# Shaping a minibinder to the helical face of a DUF1844 protein

## The covered surface

The binder covers a largely helical surface of a DUF1844 domain-containing protein from Ferrimicrobium, where aromatic and aliphatic side chains lie among several acidic ones. The binder is a helical miniprotein of 74 residues. All structures and binding outcomes described here are computational estimates, and none has been measured.

Target sequence: MPAEDEKILQLQQELLNADPATIVANHAYGLFELAGLYLGATPPRLNDASLAIDAFAGMLSAIEDRLGDVGEPLQDGLRQLQAAFIQVAKLDHEPNRTPPMTPNSSASD

Starting binder sequence: SEEREAEAEEKLRRGKRLLRIFRNRLEALASDDSEVARNLARAAYRFFKRELSELSPEFGEEAEEIYEEVFSRR

Computed backbone of the complex, before any changes:
């Protein structure tokens, strides 16, 4: 069996051994990060951020209760992204204003 | 004022709750030495460090300290 195929099988087995809620939460983290990247872009990519935020919201709406204790922090993240989207959209018409939050940026660039 | 004090107390409670959730997540992953488990831990770290840093730089530093502590035990 080629080495690439053995690596793929190993990764698949590792995924099957991992907790499914933890795997799905990882995908939610990815959507959060993606939305923040689009909101923090120069210039902001609002349509692309909206896509990521809506996907994130849809995922949490369907399965947040099945994610264990990380469900609450993820829902908080969604609220932050939605608030940030509104603020970034307003500032897109008013140059010289700093958005109140960019969820995907650290406070200390 | 009482409003400012209430906001500071809520921020402190939320930061401590997030740190507890994050630590519990990492410790659950620490028993699994797979590449997948390491990747899951890194993803959780990026998310929680960002959320905690938004509350305060000190909470962000605590998230990093927890990650180094638990990751080095693997």
């Amino acid at each position: 069996m080629p080495a690439e195929d053995e690596k793929i099988l190993q990764l698949q087995q590792e995924l099957l051994n991992a907790d499914p809620a933890t795997i799905v939460a990882n995908h939610a983290y990815g959507l959060f990060e993606l939305a923040g990247l689009y909101l923090g872009a120069t210039p902001p990519r609002l349509n692309d951020a909206s896509l990521a935020i809506d996907a994130f919201a849809g995922m949490l709406s369907a399965i947040e209760d099945r994610l264990g204790d990380v469900g609450e922090p993820l829902q908080d993240g969604l609220r932050q992204l939605q608030a940030a989207f509104i603020q970034v959209a307003k500032l897109d018409h008013e140059p010289n204003r700093t958005p109140p939050m960019t969820p995907n940026s650290s406070a200390s660039d | 004022s009482e409003e400012r004090e209430a906001e500071a107390e809520e921020k402190l409670r939320r930061g401590k709750r997030l740190l507890r959730i994050f630590r519990n997540r990492l410790e659950a992953l620490a028993s699994d030495d797979s590449e997948v488990a390491r990747n899951l831990a890194r993803a959780a770290y990026r998310f929680f460090k960002r959320e905690l840093s938004e509350l305060s730089p000190e909470f962000g530093e605590e998230a990093e300290e927890i990650y180094e502590e638990v990751f080095s035990r693997r």

In the starting model, the binder's first helix crosses target residues Asp69, Val70, Glu72, Pro73 and Asp76. Its second helix runs from the target's Lys7 and Glu14, past Ile23, Tyr29 and Phe32, to Gln80. Each candidate carries one or two binder mutations and is compared with the parent, the best design up to that point.

## Around target Val70, Pro73 and Glu33

The first candidate combines Ile21 to Arg with Arg50 to Ser, and it scores far below the parent. Ile21 normally rests against target Asp69, Val70 and Pro73, and Arg50 against target Phe32. The candidate has no reliably modelled position on the target, so its new contacts are unknown and neither mutation can be singled out.

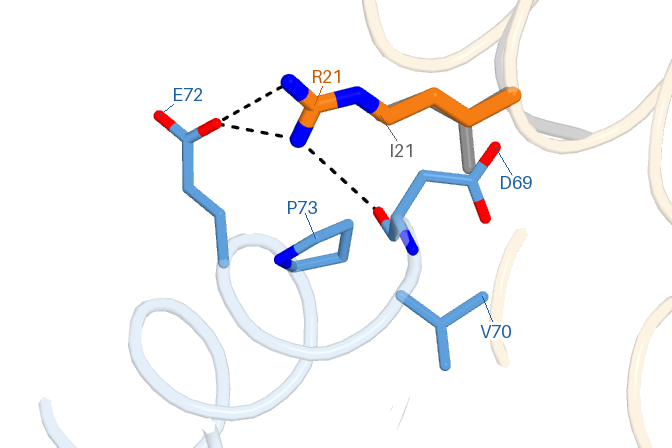
Ile21 to Arg near Asp69, Val70, Glu72 and Pro73, with the old side chain gray, the new one orange and target residues blue. In every panel, a dashed line is a polar contact in that particular model; the text counts only contacts that most of the models share.

With Ile21 to Met alone, predicted affinity falls sharply, and no dependable complex emerges. Methionine is hydrophobic too, but it is longer, unbranched and more flexible. The surface at target Val70 and Pro73 probably suits the compact shape of isoleucine.

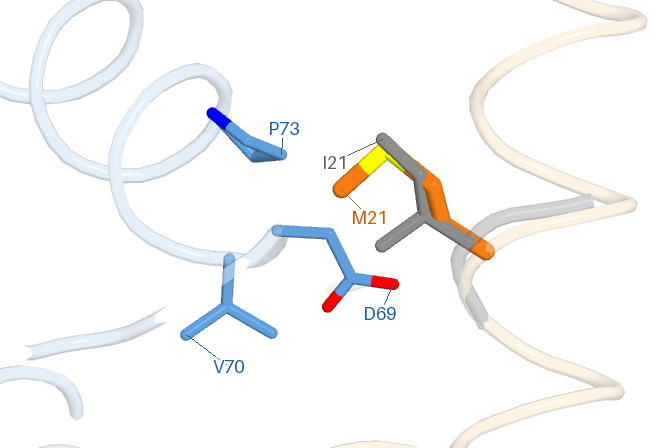
Ile21 to Met, overlaid on the parent's pose, with target Asp69, Val70 and Pro73.

Ile21 to Leu, together with Arg50 to Glu, is predicted to impair binding severely. The binding mode becomes uncertain. Leucine shifts the side chain's branch point, while glutamate brings negative charge to a position beside target Phe32 on an already acidic surface. Either could be responsible.

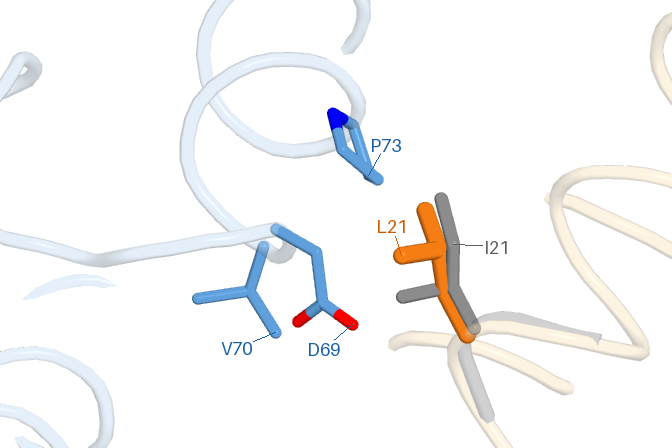
Ile21 to Leu, overlaid on the parent's pose, with target Asp69, Val70 and Pro73.

Arg46 to Gly scores far below the parent and yields no trustworthy pose. The arginine forms a salt bridge with target Glu33, which glycine cannot replace. Glycine also tends to destabilize helices, so the penalty may reflect both the missing charge and a looser second helix.

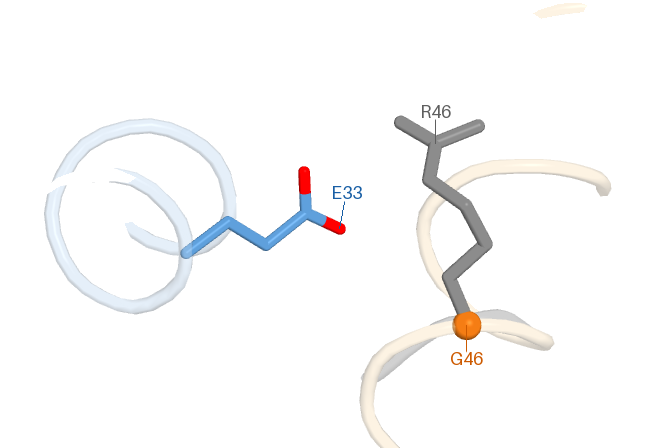
Arg46 to Gly, overlaid on the parent's pose, with target Glu33.

For Ile21 to Lys, predicted affinity drops steeply, leaving the binder's placement unresolved. A positive charge might seem suited to neighbouring target Asp69, but any such attraction apparently fails to compensate for isoleucine's fit against Val70 and Pro73.

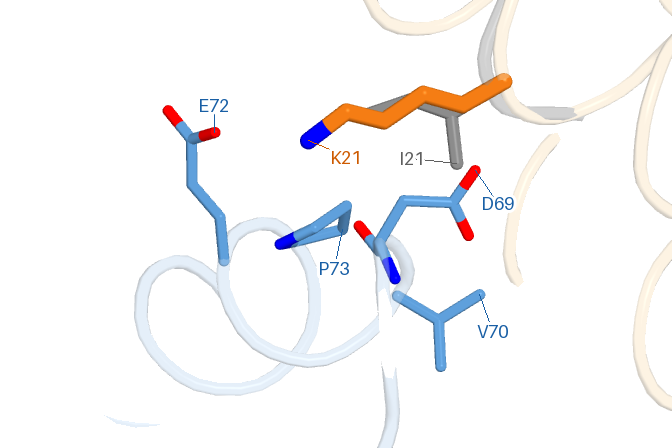
Lys in place of Ile21, overlaid on the parent's pose, with target Asp69, Val70, Glu72 and Pro73.

## Along the binder's second helix

Pairing Val36 to Ala with Phe47 to Ile is predicted to impair binding greatly. In the parent, Val36 nestles against target Glu14 and Leu15, while Phe47 spans target Tyr29, Phe32, Pro73 and Leu74. Both mutations remove nonpolar surface, a plausible reason why no convincing complex is found, although their effects cannot be separated.

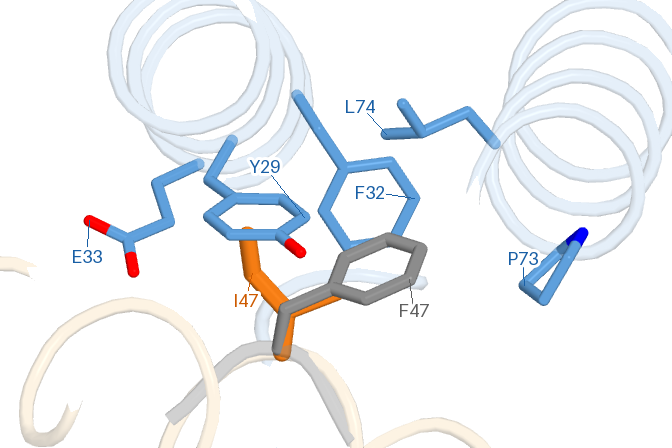
Phe47 to Ile, overlaid on the parent's pose, with target Tyr29, Phe32, Glu33, Pro73 and Leu74.

The candidate carrying Arg14 to Glu and Leu40 to Tyr scores far below the parent, with no settled pose. Binder Arg14 pairs with target Asp76, so reversing its charge could introduce repulsion. Leu40 fits against target Thr22, Ile23 and Asn26, where a tyrosine ring may be too large.

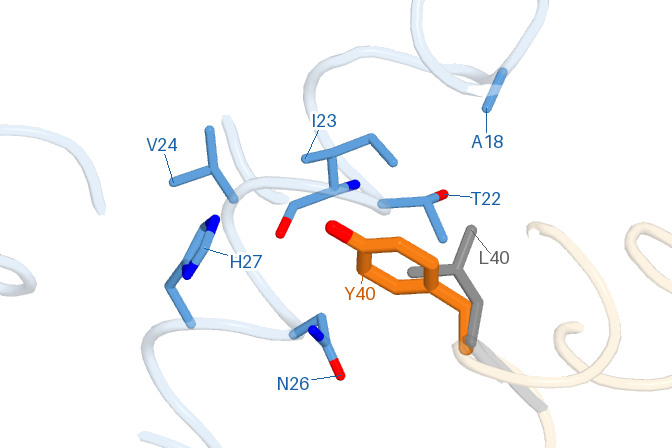
Leu40 to Tyr, overlaid on the parent's pose, with target Ala18, Thr22, Ile23, Val24, Asn26 and His27.

Glu35 to Tyr leaves predicted affinity about the same. The glutamate forms a salt bridge with target Lys7 but also lies close to the like charge of target Glu14. Tyrosine gives up both interactions, leans on target Leu11 and retains the backbone hydrogen bond to Glu14. Gains and losses seem to cancel, and the parent is kept.

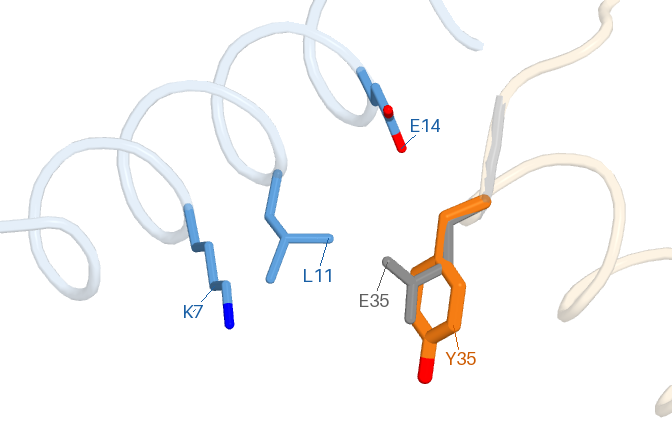
Glu35 to Tyr with target Lys7, Leu11 and Glu14.

When Val36 to Met accompanies Ala43 to Asp, predicted affinity falls a long way and the arrangement of the complex is unclear. Methionine may overfill valine's place beside target Leu15. Ala43 only grazes target Asn26 and Tyr29, but a carboxylate there could be cramped and poorly hydrated.

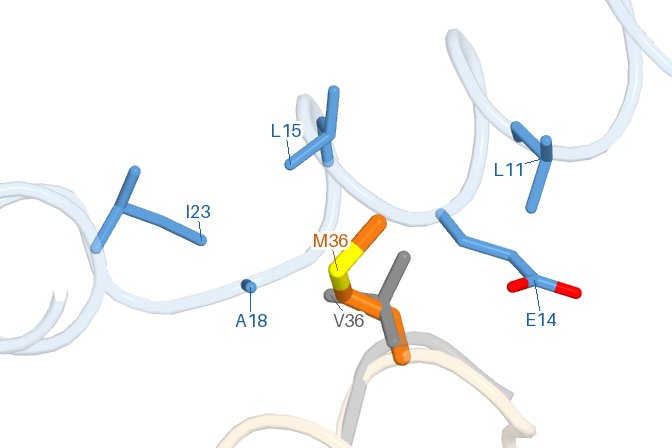
Val36 to Met, overlaid on the parent's pose, with target Leu11, Glu14, Leu15, Ala18 and Ile23.

Phe48 to Leu is predicted to impair binding heavily, and no reliable pose results. The phenylalanine covers target Val70 and Pro73. Aromatic faces stack well against proline rings, and the smaller leucine presumably cannot reproduce that contact despite being nonpolar.

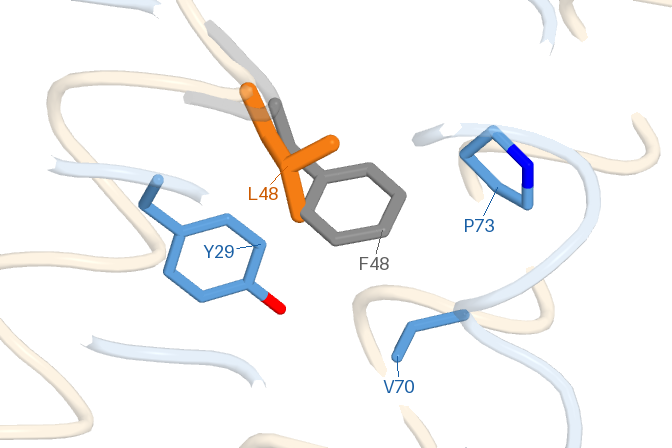
Phe48 to Leu, overlaid on the parent's pose, with target Tyr29, Val70 and Pro73.

Val36 to Tyr with Arg46 to Gln also scores far below the parent. This pair puts a large ring beside target Glu14 and Leu15 and removes the charge that pairs with target Glu33. Without a credible model of the complex, crowding and the lost salt bridge both remain possible causes.

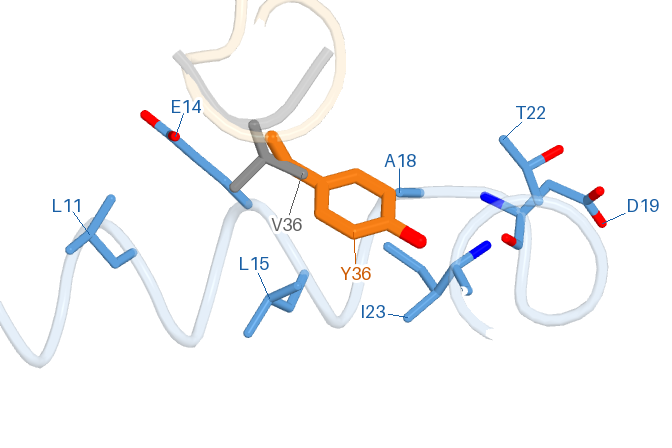
Val36 to Tyr, overlaid on the parent's pose, with target Leu11, Glu14, Leu15, Ala18, Asp19, Thr22 and Ile23.

## Beside target Asn26 and Glu14

Ala43 to Gly is predicted to improve binding, and this candidate becomes the parent. Like alanine, glycine makes only glancing contact with target Asn26 and Tyr29. Elsewhere, binder Arg17 stops packing against target Glu72, and binder Arg25 loses its salt bridge with target Asp69. These contacts do not explain the gain, though removing a methyl group may let the helix settle more comfortably.

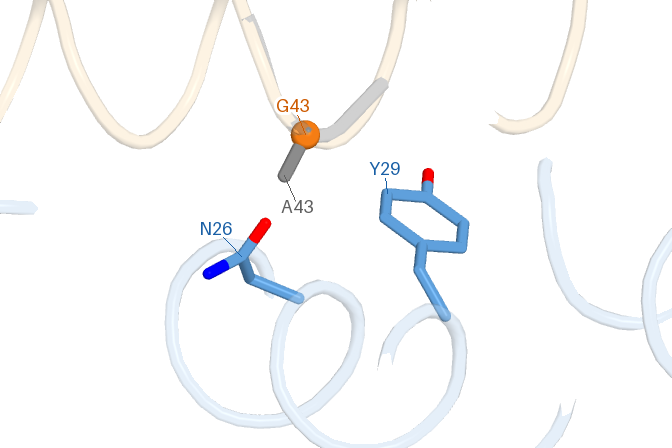
Ala43 to Gly with target Asn26 and Tyr29.

On this Gly43 parent, Val36 to Arg makes predicted affinity fall sharply, and the pose becomes indeterminate. Valine packs against target Glu14 and Leu15, with a backbone hydrogen bond to the former. Although arginine complements a glutamate in charge, it is probably too long and polar for this close approach.

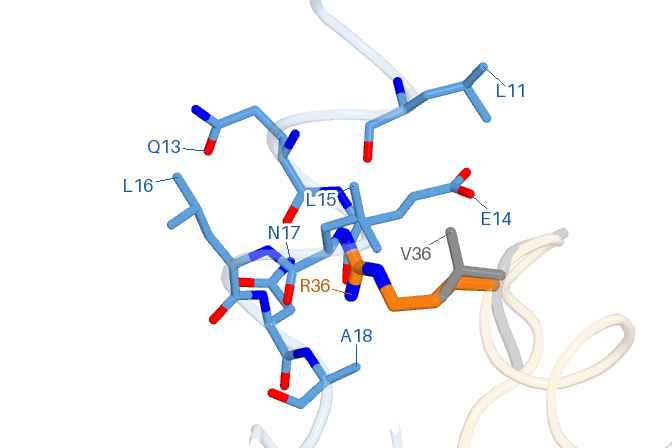
Val36 to Arg, overlaid on the parent's pose, with target Leu11, Gln13, Glu14, Leu15, Leu16, Asn17 and Ala18.

Arg14 to Glu combined with Val36 to Leu scores far below the parent and gives no dependable complex. Binder Arg14 has no persistent target contact in this parent, which casts suspicion on the larger leucine beside target Leu15. The charge reversal could still act at a distance or on the binder's fold.

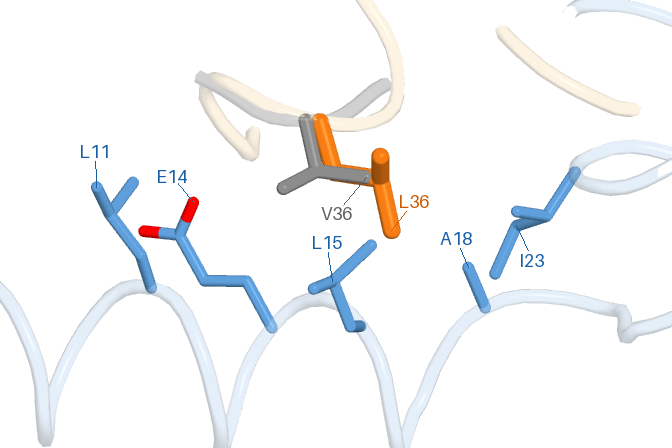
Val36 to Leu, overlaid on the parent's pose, with target Leu11, Glu14, Leu15, Ala18 and Ile23.

Val36 to Asn is predicted to impair binding severely, again without a clear pose. Asparagine is close to valine in size but would present a polar amide to target Leu15. Taken with the other substitutions here, this suggests that the position needs both nonpolar character and valine's particular shape.

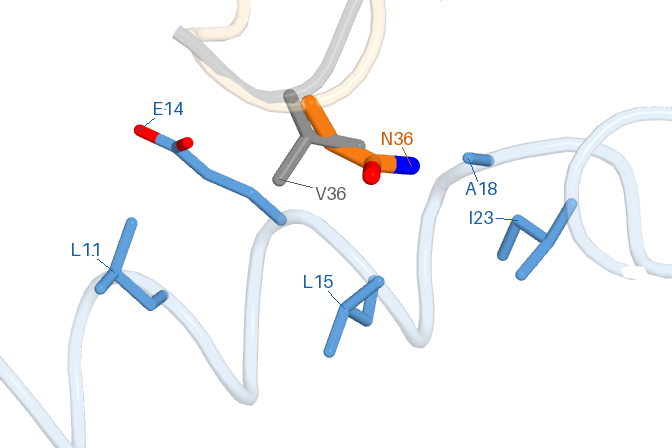
Val36 to Asn, overlaid on the parent's pose, with target Leu11, Glu14, Leu15, Ala18 and Ile23.

## Near target Gln80, Tyr29 and Asp69

A candidate with Glu54 to Gly and Phe71 to Met scores about level with the parent. Neither position, one in the second helix and one in the third, engages the target consistently before or after mutation. This fits the neutral outcome, and neither change is carried forward.

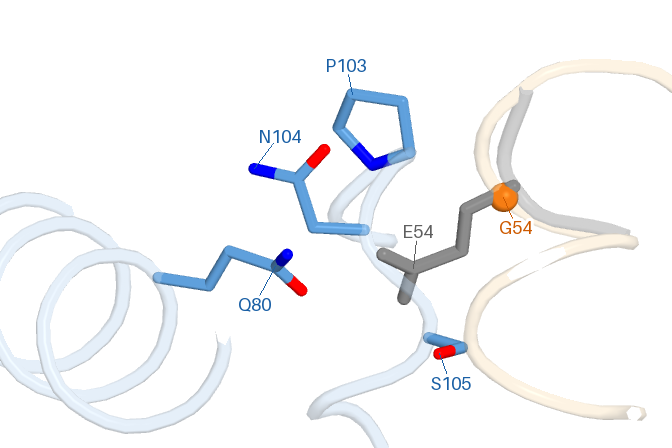
Glu54 to Gly with target Gln80, Pro103, Asn104 and Ser105.

Predicted affinity falls with Glu51 to Asp. The glutamate hydrogen bonds to target Gln80, whereas aspartate, one methylene shorter, merely brushes Pro73 and Gln80. Binder Arg25 regains its salt bridge with target Asp69 and binder Arg46 packs against target Glu33, but these additions apparently do not offset the lost reach.

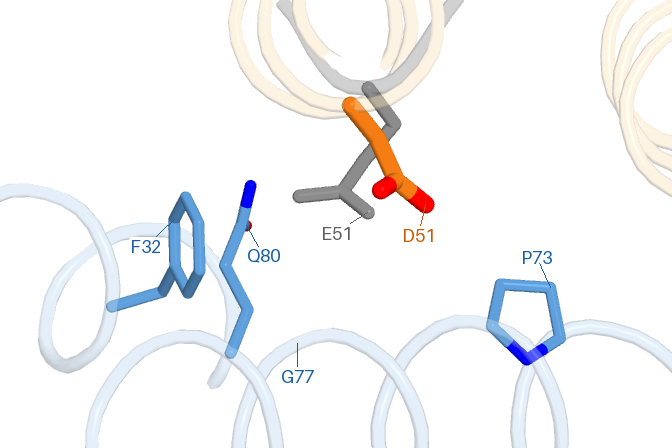
Glu51 to Asp with target Phe32, Pro73, Gly77 and Gln80.

Phe47 to Asp scores far below the parent, and the binder cannot be placed with confidence. The mutation exchanges the ring lying among target Tyr29, Phe32, Pro73 and Leu74 for a small charged group. It probably leaves a cavity and makes the carboxylate shed water with little in return.

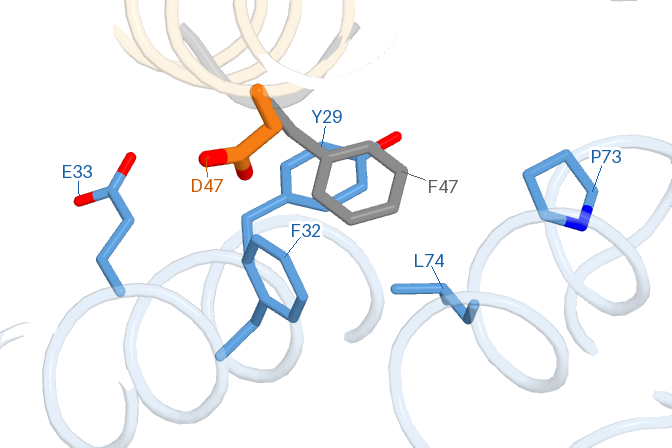
Phe47 to Asp, overlaid on the parent's pose, with target Tyr29, Phe32, Glu33, Pro73 and Leu74.

Asn24 to Arg together with Ala44 to Leu is predicted to improve binding, and both are retained. Asn24 has no lasting target contact, whereas Arg24 forms a salt bridge with target Asp69. Leu44 packs against target Tyr29 as alanine does, but offers more nonpolar surface. Binder Arg25 trades its hydrogen bond to target Thr22 for one to the backbone of Leu67 and a salt bridge with Asp69. Charge pairing and fuller packing may both contribute, since neither mutation is tested alone.

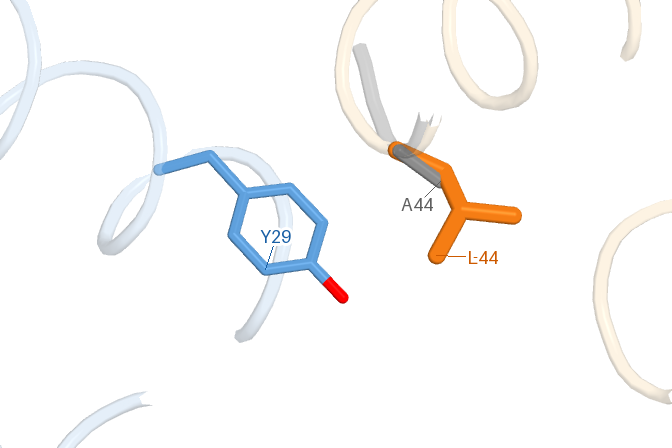
Ala44 to Leu with target Tyr29.

## What the surface asks of a binder

The best design carries Asn24 to Arg, Ala43 to Gly and Ala44 to Leu. It scores far above the starting design, and its interface is modelled with confidence.

Final binder sequence: SEEREAEAEEKLRRGKRLLRIFRRRLEALASDDSEVARNLARGLYRFFKRELSELSPEFGEEAEEIYEEVFSRR

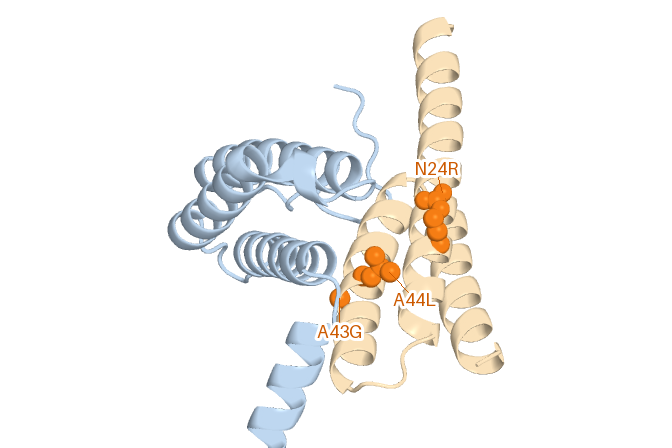
The whole final complex, with the target pale blue, the binder pale orange and side chains that differ from the start as orange spheres.

The predictions favor a closely fitted nonpolar centre. Binder Phe47 supplies an aromatic ring to target Tyr29, Phe32, Pro73 and Leu74, and Phe48 supplies another to Val70 and Pro73. Compact, branched side chains are preferred at binder Ile21, beside target Asp69, and at Val36, against target Glu14 and Leu15. Binder Leu40 covers target Ile23, although the only evidence on replacing it comes from a paired mutation. Near target Tyr29, glycine is favored over alanine at binder position 43, and leucine is accommodated at 44.

Around this centre, the models favor long polar side chains that reach their partners. Binder Arg46 meets target Glu33, Arg17 meets Glu72, and Arg24 and Arg25 converge on Asp69. Binder position 51 does better with the length of glutamate for its hydrogen bond to target Gln80. Position 35 accepts either glutamate or tyrosine, and positions 54 and 71 tolerate the paired change tried.

The predictions argue against placing charged or polar groups at binder positions 21, 36 and 47, even where an opposite charge lies nearby, and against stripping away Arg46 or shortening Glu51. They also discourage treating hydrophobic residues as interchangeable, since methionine at 21 and leucine at 48 each carry a large predicted cost.